Mutation trials on a minibinder against a HicB family antitoxin

The target was the type II toxin-antitoxin system HicB family antitoxin from Poribacteria bacterium.

Target sequence: MPEHKVENTQFQHATILDPVYEEPYIVHLKKEAAGWHGWIPQIPEVECTAKTKKELLNTLATRLREVLQAHEDAWDKQLESDIEAGKLEHLREDTRRAKGEYNRRI

Starting binder sequence: MSEYLAELRFIVEMLLSGKSSAAEIFAAGKEFARKHGVNLDEIELLLLKINRILKSDFTREQKRSRIKFAVRKFARNKGVSSAEIDEIVDELYQ

Backbone model:
């Protein structure tokens, strides 16, 4: 009789470095019957399975970069929209005084 | 240190120190843009992005990395290396 009812609780950690932000992200890995399952706890939507640990980590790194880029793009779009809408015009009112200070110090 | 880099460092320092008003920082950014031929929207976007990073729930290490990236992107193709930018941010945001 198979004894495979015992769940594989072997649980590993690895680190992926995002090359753009140069930030480490911890990866949780679990060996499964057909391969590997992994995810980034800090960004749980970054998750996948693969046949090998190497393939898993490469795929997670690609997905991580895609998610981080999407967040960056959304952030930039919102800030550009705020500028275009003139929401920051009141912050520009004291330009004359600050201009003089900048020129004297530089 | 080049004049461009020294003046960029000065503006970033104003923002990171927390001792200048938003209006003073933005006015300095406008003068920087005029002097160095940089689009005003680009410098304003940089300043707003750094301020938002500083106010975020990111760790200090994550904030440093994101500030570095923002400044590198802004200073791209201006004769300044990423290493020079990284060194400045590490000095100013320990």
């Amino acid at each position: 009789m198979p004894e495979h009812k015992v769940e594989n609780t072997q649980f590993q950690h690895a680190t992926i470095l995002d090359p753009v932000y140069e930030e480490p992200y911890i990866v949780h890995l679990k060996k499964e019957a057909a391969g590997w399952h992994g995810w980034i706890p800090q960004i749980p939507e970054v998750e996948c399975t693969a046949k090998t640990k190497k393939e898993l980590l490469n795929t997670l790194a690609t997905r991580l970069r895609e998610v981080l880029q999407a967040h960056e793009d959304a952030w930039d779009k919102q800030l550009e929209s705020d500028i275009e809408a003139g929401k920051l015009e009141h912050l520009r009112e004291d330009t004359r005084r600050a201009k003089g200070e900048y020129n004297r110090r530089i | 240190m080049s004049e461009y880099l020294a003046e960029l460092r000065f503006i970033v320092e104003m923002l990171l120190s927390g001792k200048s008003s938003a209006a003073e920082i933005f006015a300095a950014g406008k003068e920087f843009a005029r002097k160095h031929g940089v689009n005003l929207d680009e410098i304003e976007l940089l300043l707003l992005k750094i301020n938002r990073i500083l106010k975020s729930d990111f760790t200090r290490e994550q904030k440093r990395s994101r500030i570095k990236f923002a400044v590198r992107k802004f200073a791209r193709n201006k004769g300044v290396s990423s290493a020079e930018i990284d060194e400045i941010v590490d000095e100013l945001y320990q």

All structures and effects on binding here are computed predictions, presumably reasonable but not measured.

Trial 1 made L45F in the binder's third helix, where leucine lay against target L79, E80 and I83. When assessed, the mutant was predicted to outperform the starting design, and it became the running best. F45 kept those neighbors and also reached target D76, probably because the larger ring covered more of that helical face. Elsewhere, binder S56 met target W75, while binder E7 lost its hydrogen bond to target Y102.

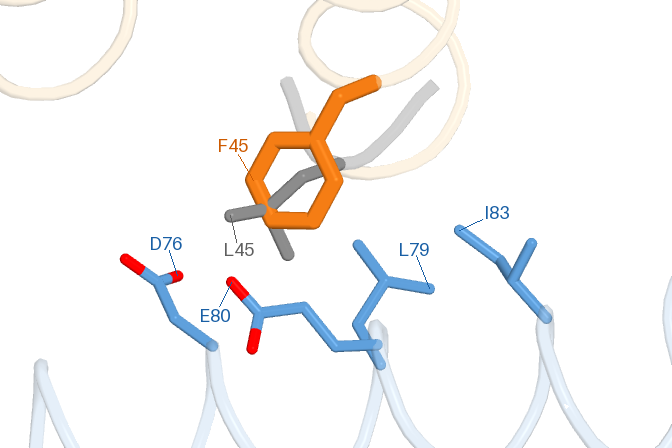
L45F with target D76, L79, E80 and I83, showing the old side chain in gray, the new one in orange and target residues in blue. Each close-up shows one of several predicted models, with close polar atoms joined by dashes; a bond that most other predictions lack is treated as absent in the text.

Trial 2 introduced N51Y in helix 3, where asparagine had no consistent partner on the target. Against the target, the N51Y form was predicted to perform better than the running best, and it was carried forward. Y51 only grazed target L91, but binder A22 and F26 gained contacts with target L91 and R92, respectively. The benefit may have come from snugger packing around that patch.

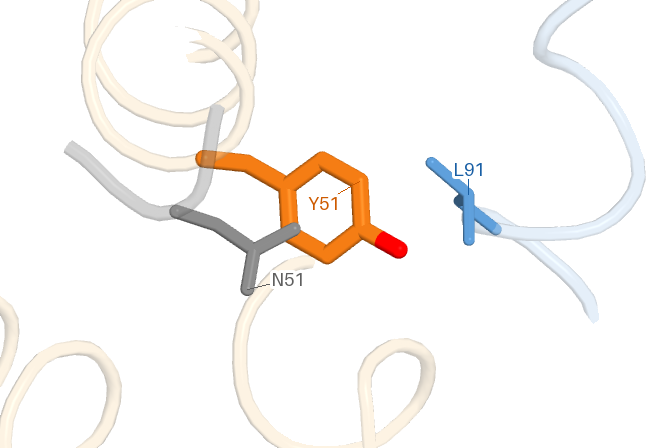
N51Y beside target L91.

Trial 3 tested R72Y in helix 4, replacing an arginine hydrogen-bonded to the backbone of target V20. The variant was dropped, as it was predicted to bind worse. Y72 found no lasting contact, which suggests that the stiff ring could not reach the backbone as the long, flexible arginine had.

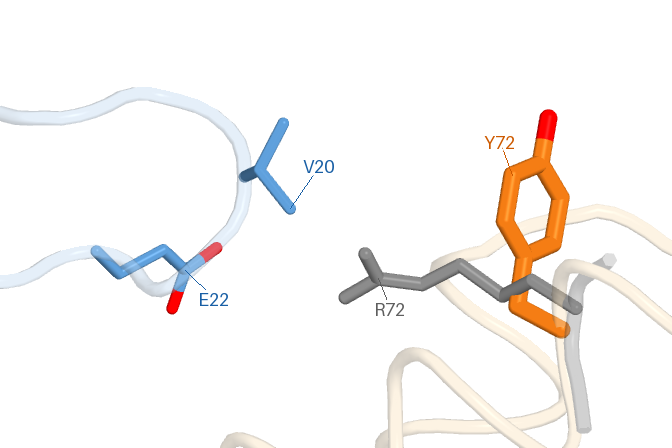
R72Y with target V20 and E22.

Trial 4 made R66Q in helix 4, where arginine rested on target Y21 and formed a salt bridge with target E23. On assessment, the binder was predicted to underperform the running best by a wide margin. The complex could not be modelled reliably, so there were no new contacts to read. Loss of the positive charge facing target E23 was a plausible cause.

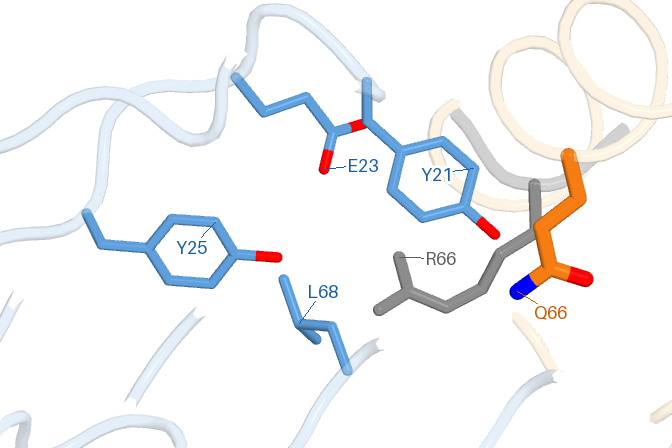
R66Q with target Y21, E23, Y25 and L68.

Trial 5 tried R66H, replacing the same arginine beside target Y21 and E23. This form's predicted performance was far worse than that of the running best. H66 still lay against target Y21, but the salt bridge was gone. Histidine is shorter and mostly neutral, and contact with the tyrosine alone was apparently not enough.

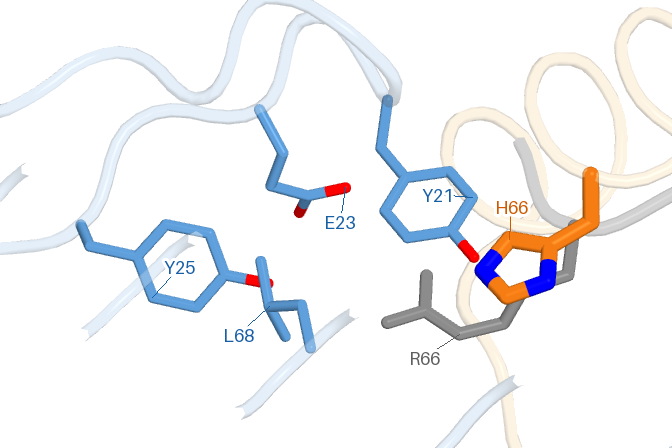
R66H with target Y21, E23, Y25 and L68.

Trial 6 placed A28L in helix 2, where alanine touched target Y102. The variant brought no predicted gain or loss and was not kept. L28 reached target A98 as well as Y102, but neighboring binder A27 lost its contacts with target A98 and K99. The added bulk seemed mostly to redistribute the packing.

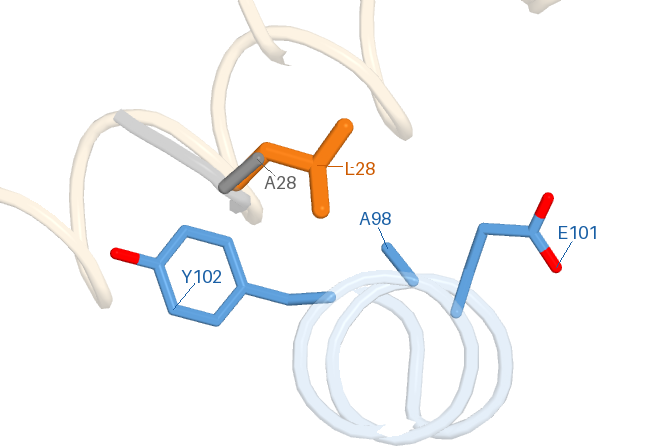
A28L with target A98, E101 and Y102.

Trial 7 combined F45I/Y51N/F58L. In helix 3, F45 had covered target D76, L79 and E80, and Y51 had brushed target L91. F58, in the following loop, had leaned on target H71 and W75. Assessed together, the mutations were predicted to leave the binder far behind the running best. No dependable binding arrangement emerged. Removing the aromatic rings probably cost too much packing surface, though the loss could not be assigned to any one mutation.

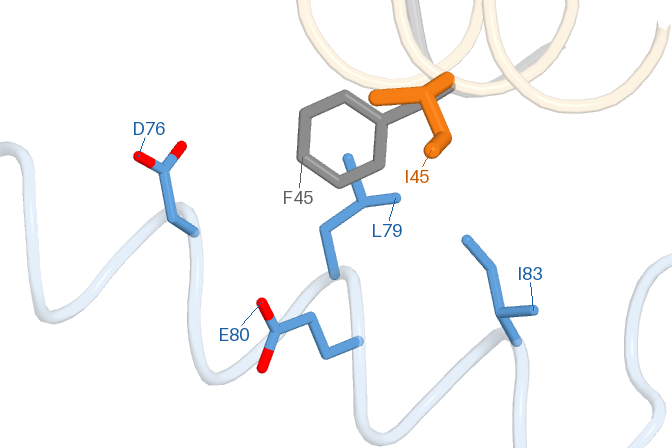
F45I with target D76, L79, E80 and I83.

Trial 8 combined E7K/R66E/F69R. E7 in helix 1 had skimmed target Y102 and I106. In helix 4, R66 had engaged target Y21 and E23, and F69 had sat against target V20, Y21 and E72. Against the target, this form was computed to perform far worse than the running best. The binder shifted, leaving its K7 without a stable partner, its E66 hydrogen-bonded to target H71, and its R69 just reaching target Y25 and L68. An acid facing target E23 and a charge replacing a hydrophobic ring could each have displaced helix 4, but their effects were not separated.

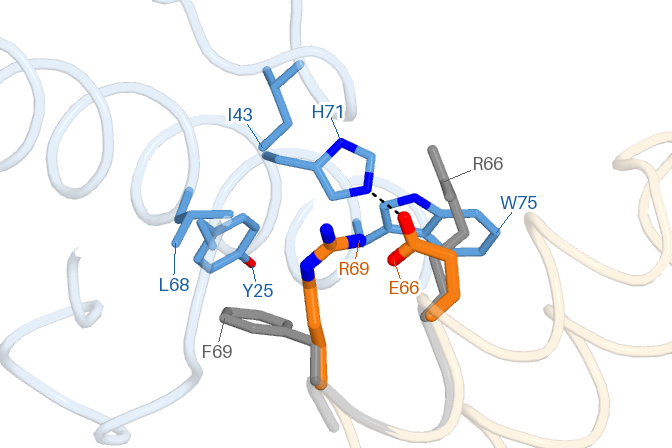
F69R and R66E, with the old binder laid onto the new pose, among target Y25, I43, L68, H71 and W75.

Trial 9 made F32Q in helix 2, where the ring had only glancing contact with target Y102. The variant showed neither gain nor loss in predicted binding and was set aside. Q32 made no persistent contact, so the ring had probably contributed little to the interface.

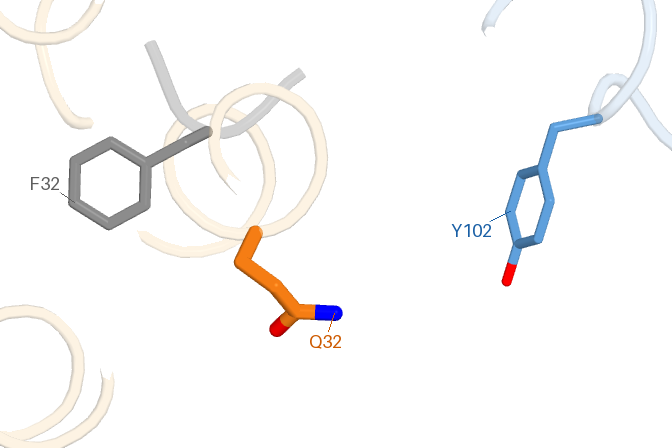
F32Q beside target Y102.

Trial 10 tested R66M, again removing the arginine that met target Y21 and E23. Once assessed, the binder was expected to fall well short of the running best. M66 held on to neither residue. Methionine is long and flexible but uncharged, so those shared traits did not appear sufficient to replace arginine.

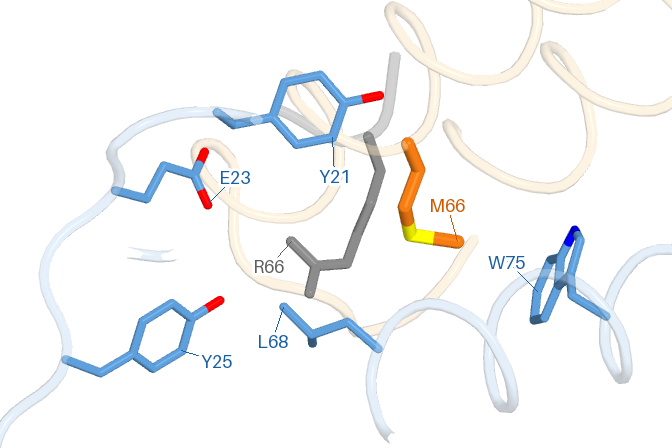
R66M with target Y21, E23, Y25, L68 and W75.

Trial 11 made E31D in helix 2, shortening a glutamate that formed a salt bridge with target K99 and touched target Y102. The E31D form was predicted to perform on a par with the running best, which stayed unchanged. D31 lost those contacts, suggesting that the salt bridge was worth little.

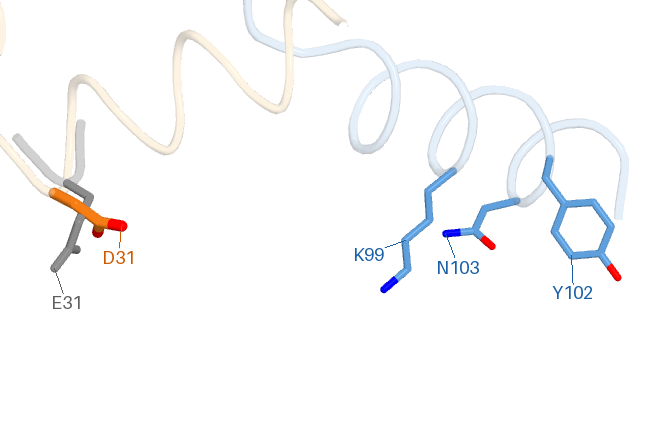
E31D with target K99, Y102 and N103.

Trial 12 used E31R to reverse the charge of that same partner of target K99 and Y102. The variant gave no predicted gain and no loss, and it was not retained. R31 did not settle against the target. With both a shorter acid and a base tolerated, this position seemed peripheral.

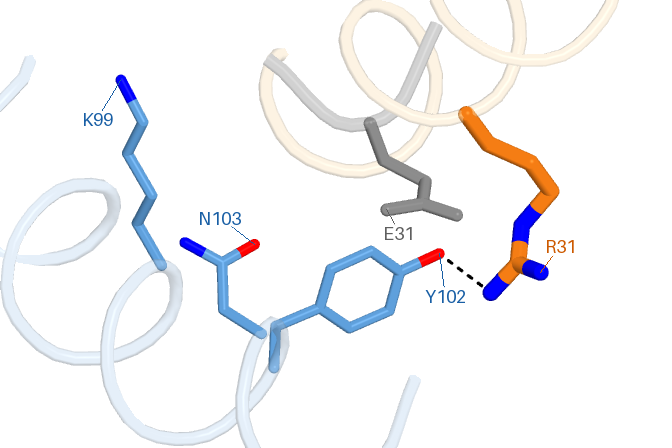
E31R with target K99, Y102 and N103.

Trial 13 introduced F45R in helix 3, where the ring covered target D76, L79 and E80. In the assessment, the binder was predicted to underperform the running best badly. R45 formed a salt bridge with target E80 but no longer touched target D76 or L79. The new ion pair probably could not repay the lost hydrophobic packing, despite the acidic surroundings.

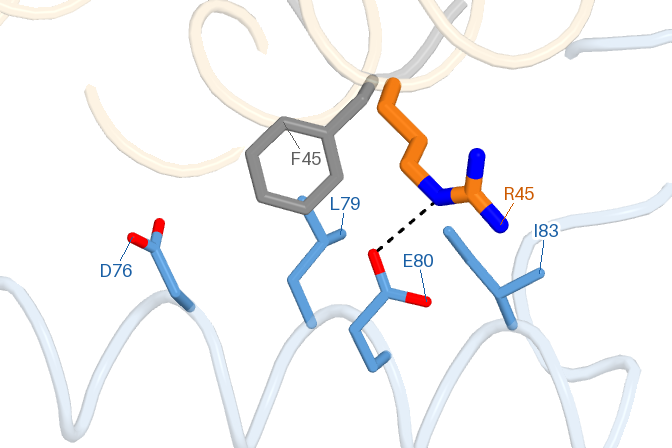
F45R with target D76, L79, E80 and I83.

Trial 14 made K49N in helix 3, where lysine formed salt bridges with target E72 and D76. Against the target, the K49N form was modelled as far worse than the running best. N49 hydrogen-bonded to target W75 and touched target L79. These contacts were apparently a poor exchange for a positive charge held between the acids.

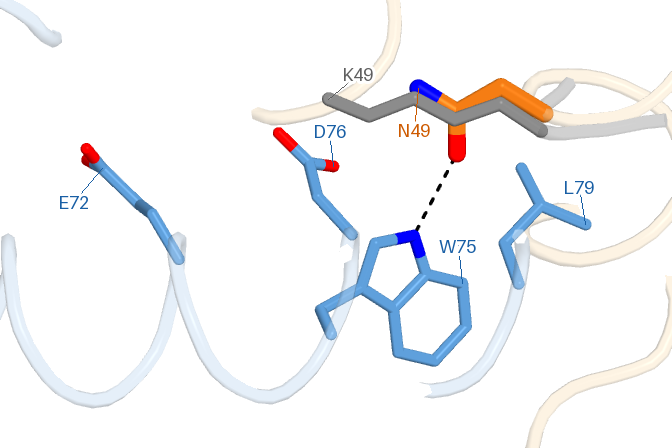
K49N with target E72, W75, D76 and L79.

Trial 15 tried K49I on the same lysine between target E72 and D76. The variant was discarded, with predicted binding far worse. Its placement on the target was too uncertain to interpret. Like asparagine, isoleucine cannot form salt bridges, which again pointed to a need for the charge.

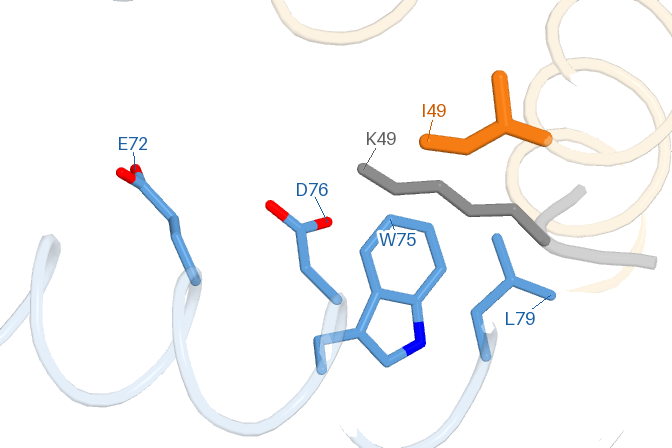
K49I with target E72, W75, D76 and L79.

Trial 16 combined A22G/L48F/K55E. A22 in helix 2 had touched target L91. In helix 3, L48 had nestled against target L79, I83 and L88, while K55 had no regular partner. Assessed with all three mutations, the binder was predicted to outperform the running best, and it took that place.

The binder moved on the target. Its F48 contacted target I83, L88, L91 and R92, its G22 and A23 made backbone-to-backbone hydrogen bonds with target D94, and its E55 lightly met target R104. Binder F10 left target Y102 and R105. The larger ring may have filled the hydrophobic patch better, and glycine may have let the target loop come closer, but no mutation was tested alone.

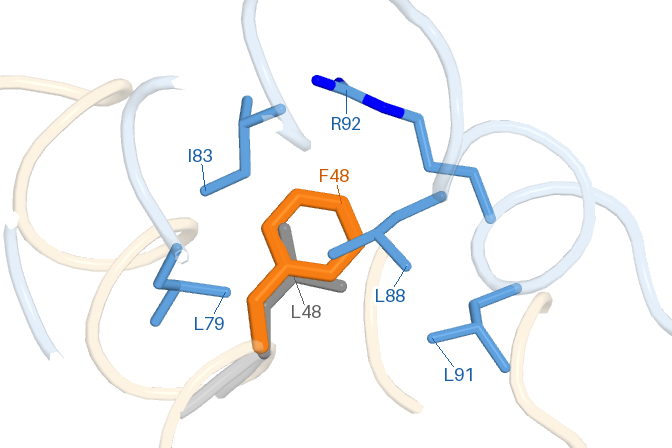
L48F, with the old binder laid onto the new pose, among target L79, I83, L88, L91 and R92.

Trial 17 made R66K on the new running best, in which arginine still met target Y21 and E23. The R66K form was predicted to perform worse and was not kept. K66 stayed against target Y21 but lost the salt bridge to target E23. Positive charge alone seemed insufficient, perhaps because the pairing needed arginine's longer reach and broad guanidinium group.

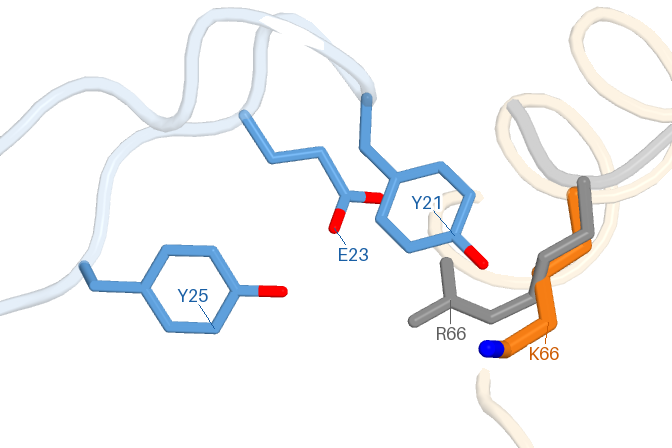
R66K with target Y21, E23 and Y25.

Trial 18 combined L16I/S20T/Y93F. L16 in helix 1 and Y93 near the binder's C-terminus had no sustained target contact, while S20, in a loop, grazed target R96, R97 and A98. The variant was predicted neither to gain nor to lose, and it was left behind. Binder I16 and F93 both reached target I106, and binder T20 had no stable partner. The new packing may have been too peripheral to matter, or the effects may have cancelled.

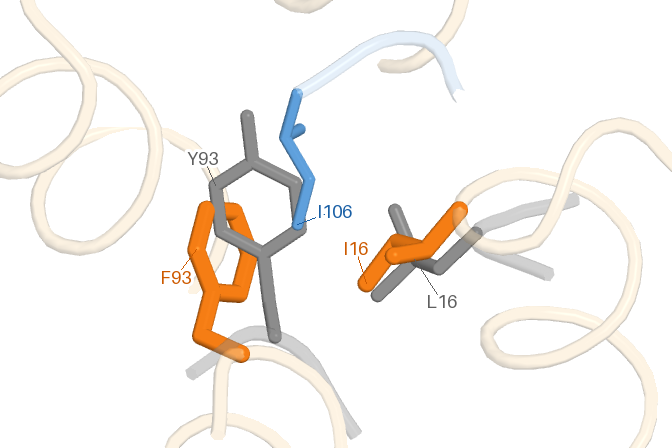
L16I and Y93F beside target I106.

Trial 19 tested F69Y in helix 4, where the ring lay against target V20, Y21 and E72. When assessed, the binder was predicted to perform like the running best, so phenylalanine stayed. Y69 kept the same neighbors, suggesting that the ring did the work and the hydroxyl added little.

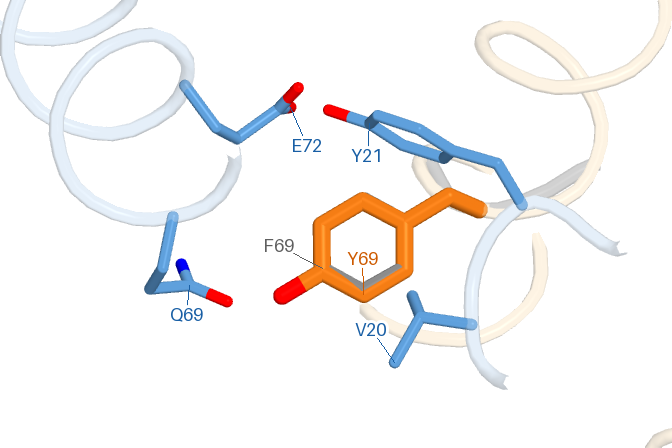
F69Y with target V20, Y21, Q69 and E72.

The overall best was the design from trial 16, carrying A22G/L45F/L48F/N51Y/K55E. It was predicted to bind far better than the starting design, and its interface was modelled with confidence.

Final binder sequence: MSEYLAELRFIVEMLLSGKSSGAEIFAAGKEFARKHGVNLDEIEFLLFKIYRILESDFTREQKRSRIKFAVRKFARNKGVSSAEIDEIVDELYQ

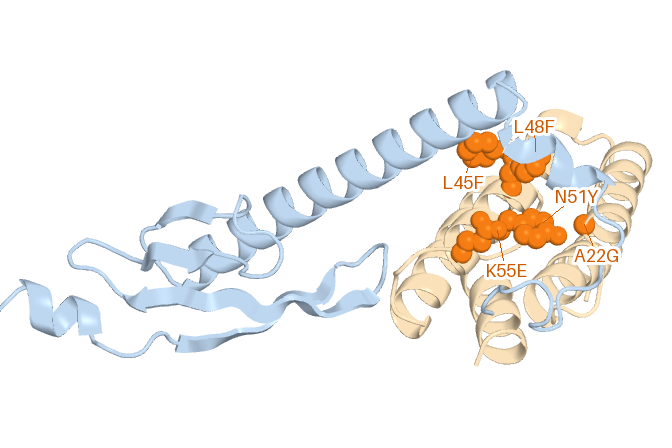
The whole final complex, with the target in pale blue, the binder in pale orange and side chains that differ from the start as orange spheres.

Taken together, the predictions favored aromatic side chains along binder helix 3, facing the target's hydrophobic L79, I83, L88 and L91. Phenylalanine at binder position 45 and tyrosine at 51 each helped individually. Binder F48 was favored only as part of a set with E55 and G22, the last of which paired with the backbone of target D94. Binder R52, I53 and F58 surrounded target W75, though none was varied alone.

The predictions also favored well-placed positive charges on the binder: lysine at 49 between target E72 and D76, and specifically arginine at 66 against target Y21 and E23. On helix 4, arginine was preferred to tyrosine at binder position 72, by the backbone of target V20, while either phenylalanine or tyrosine served at 69. Changes at binder positions 28, 31 and 32, near target Y102, made little predicted difference. The changes to avoid, by these predictions, were replacing binder R66, neutralizing binder K49, and trading the ring at binder position 45 for a charged side chain, even one that gained a salt bridge.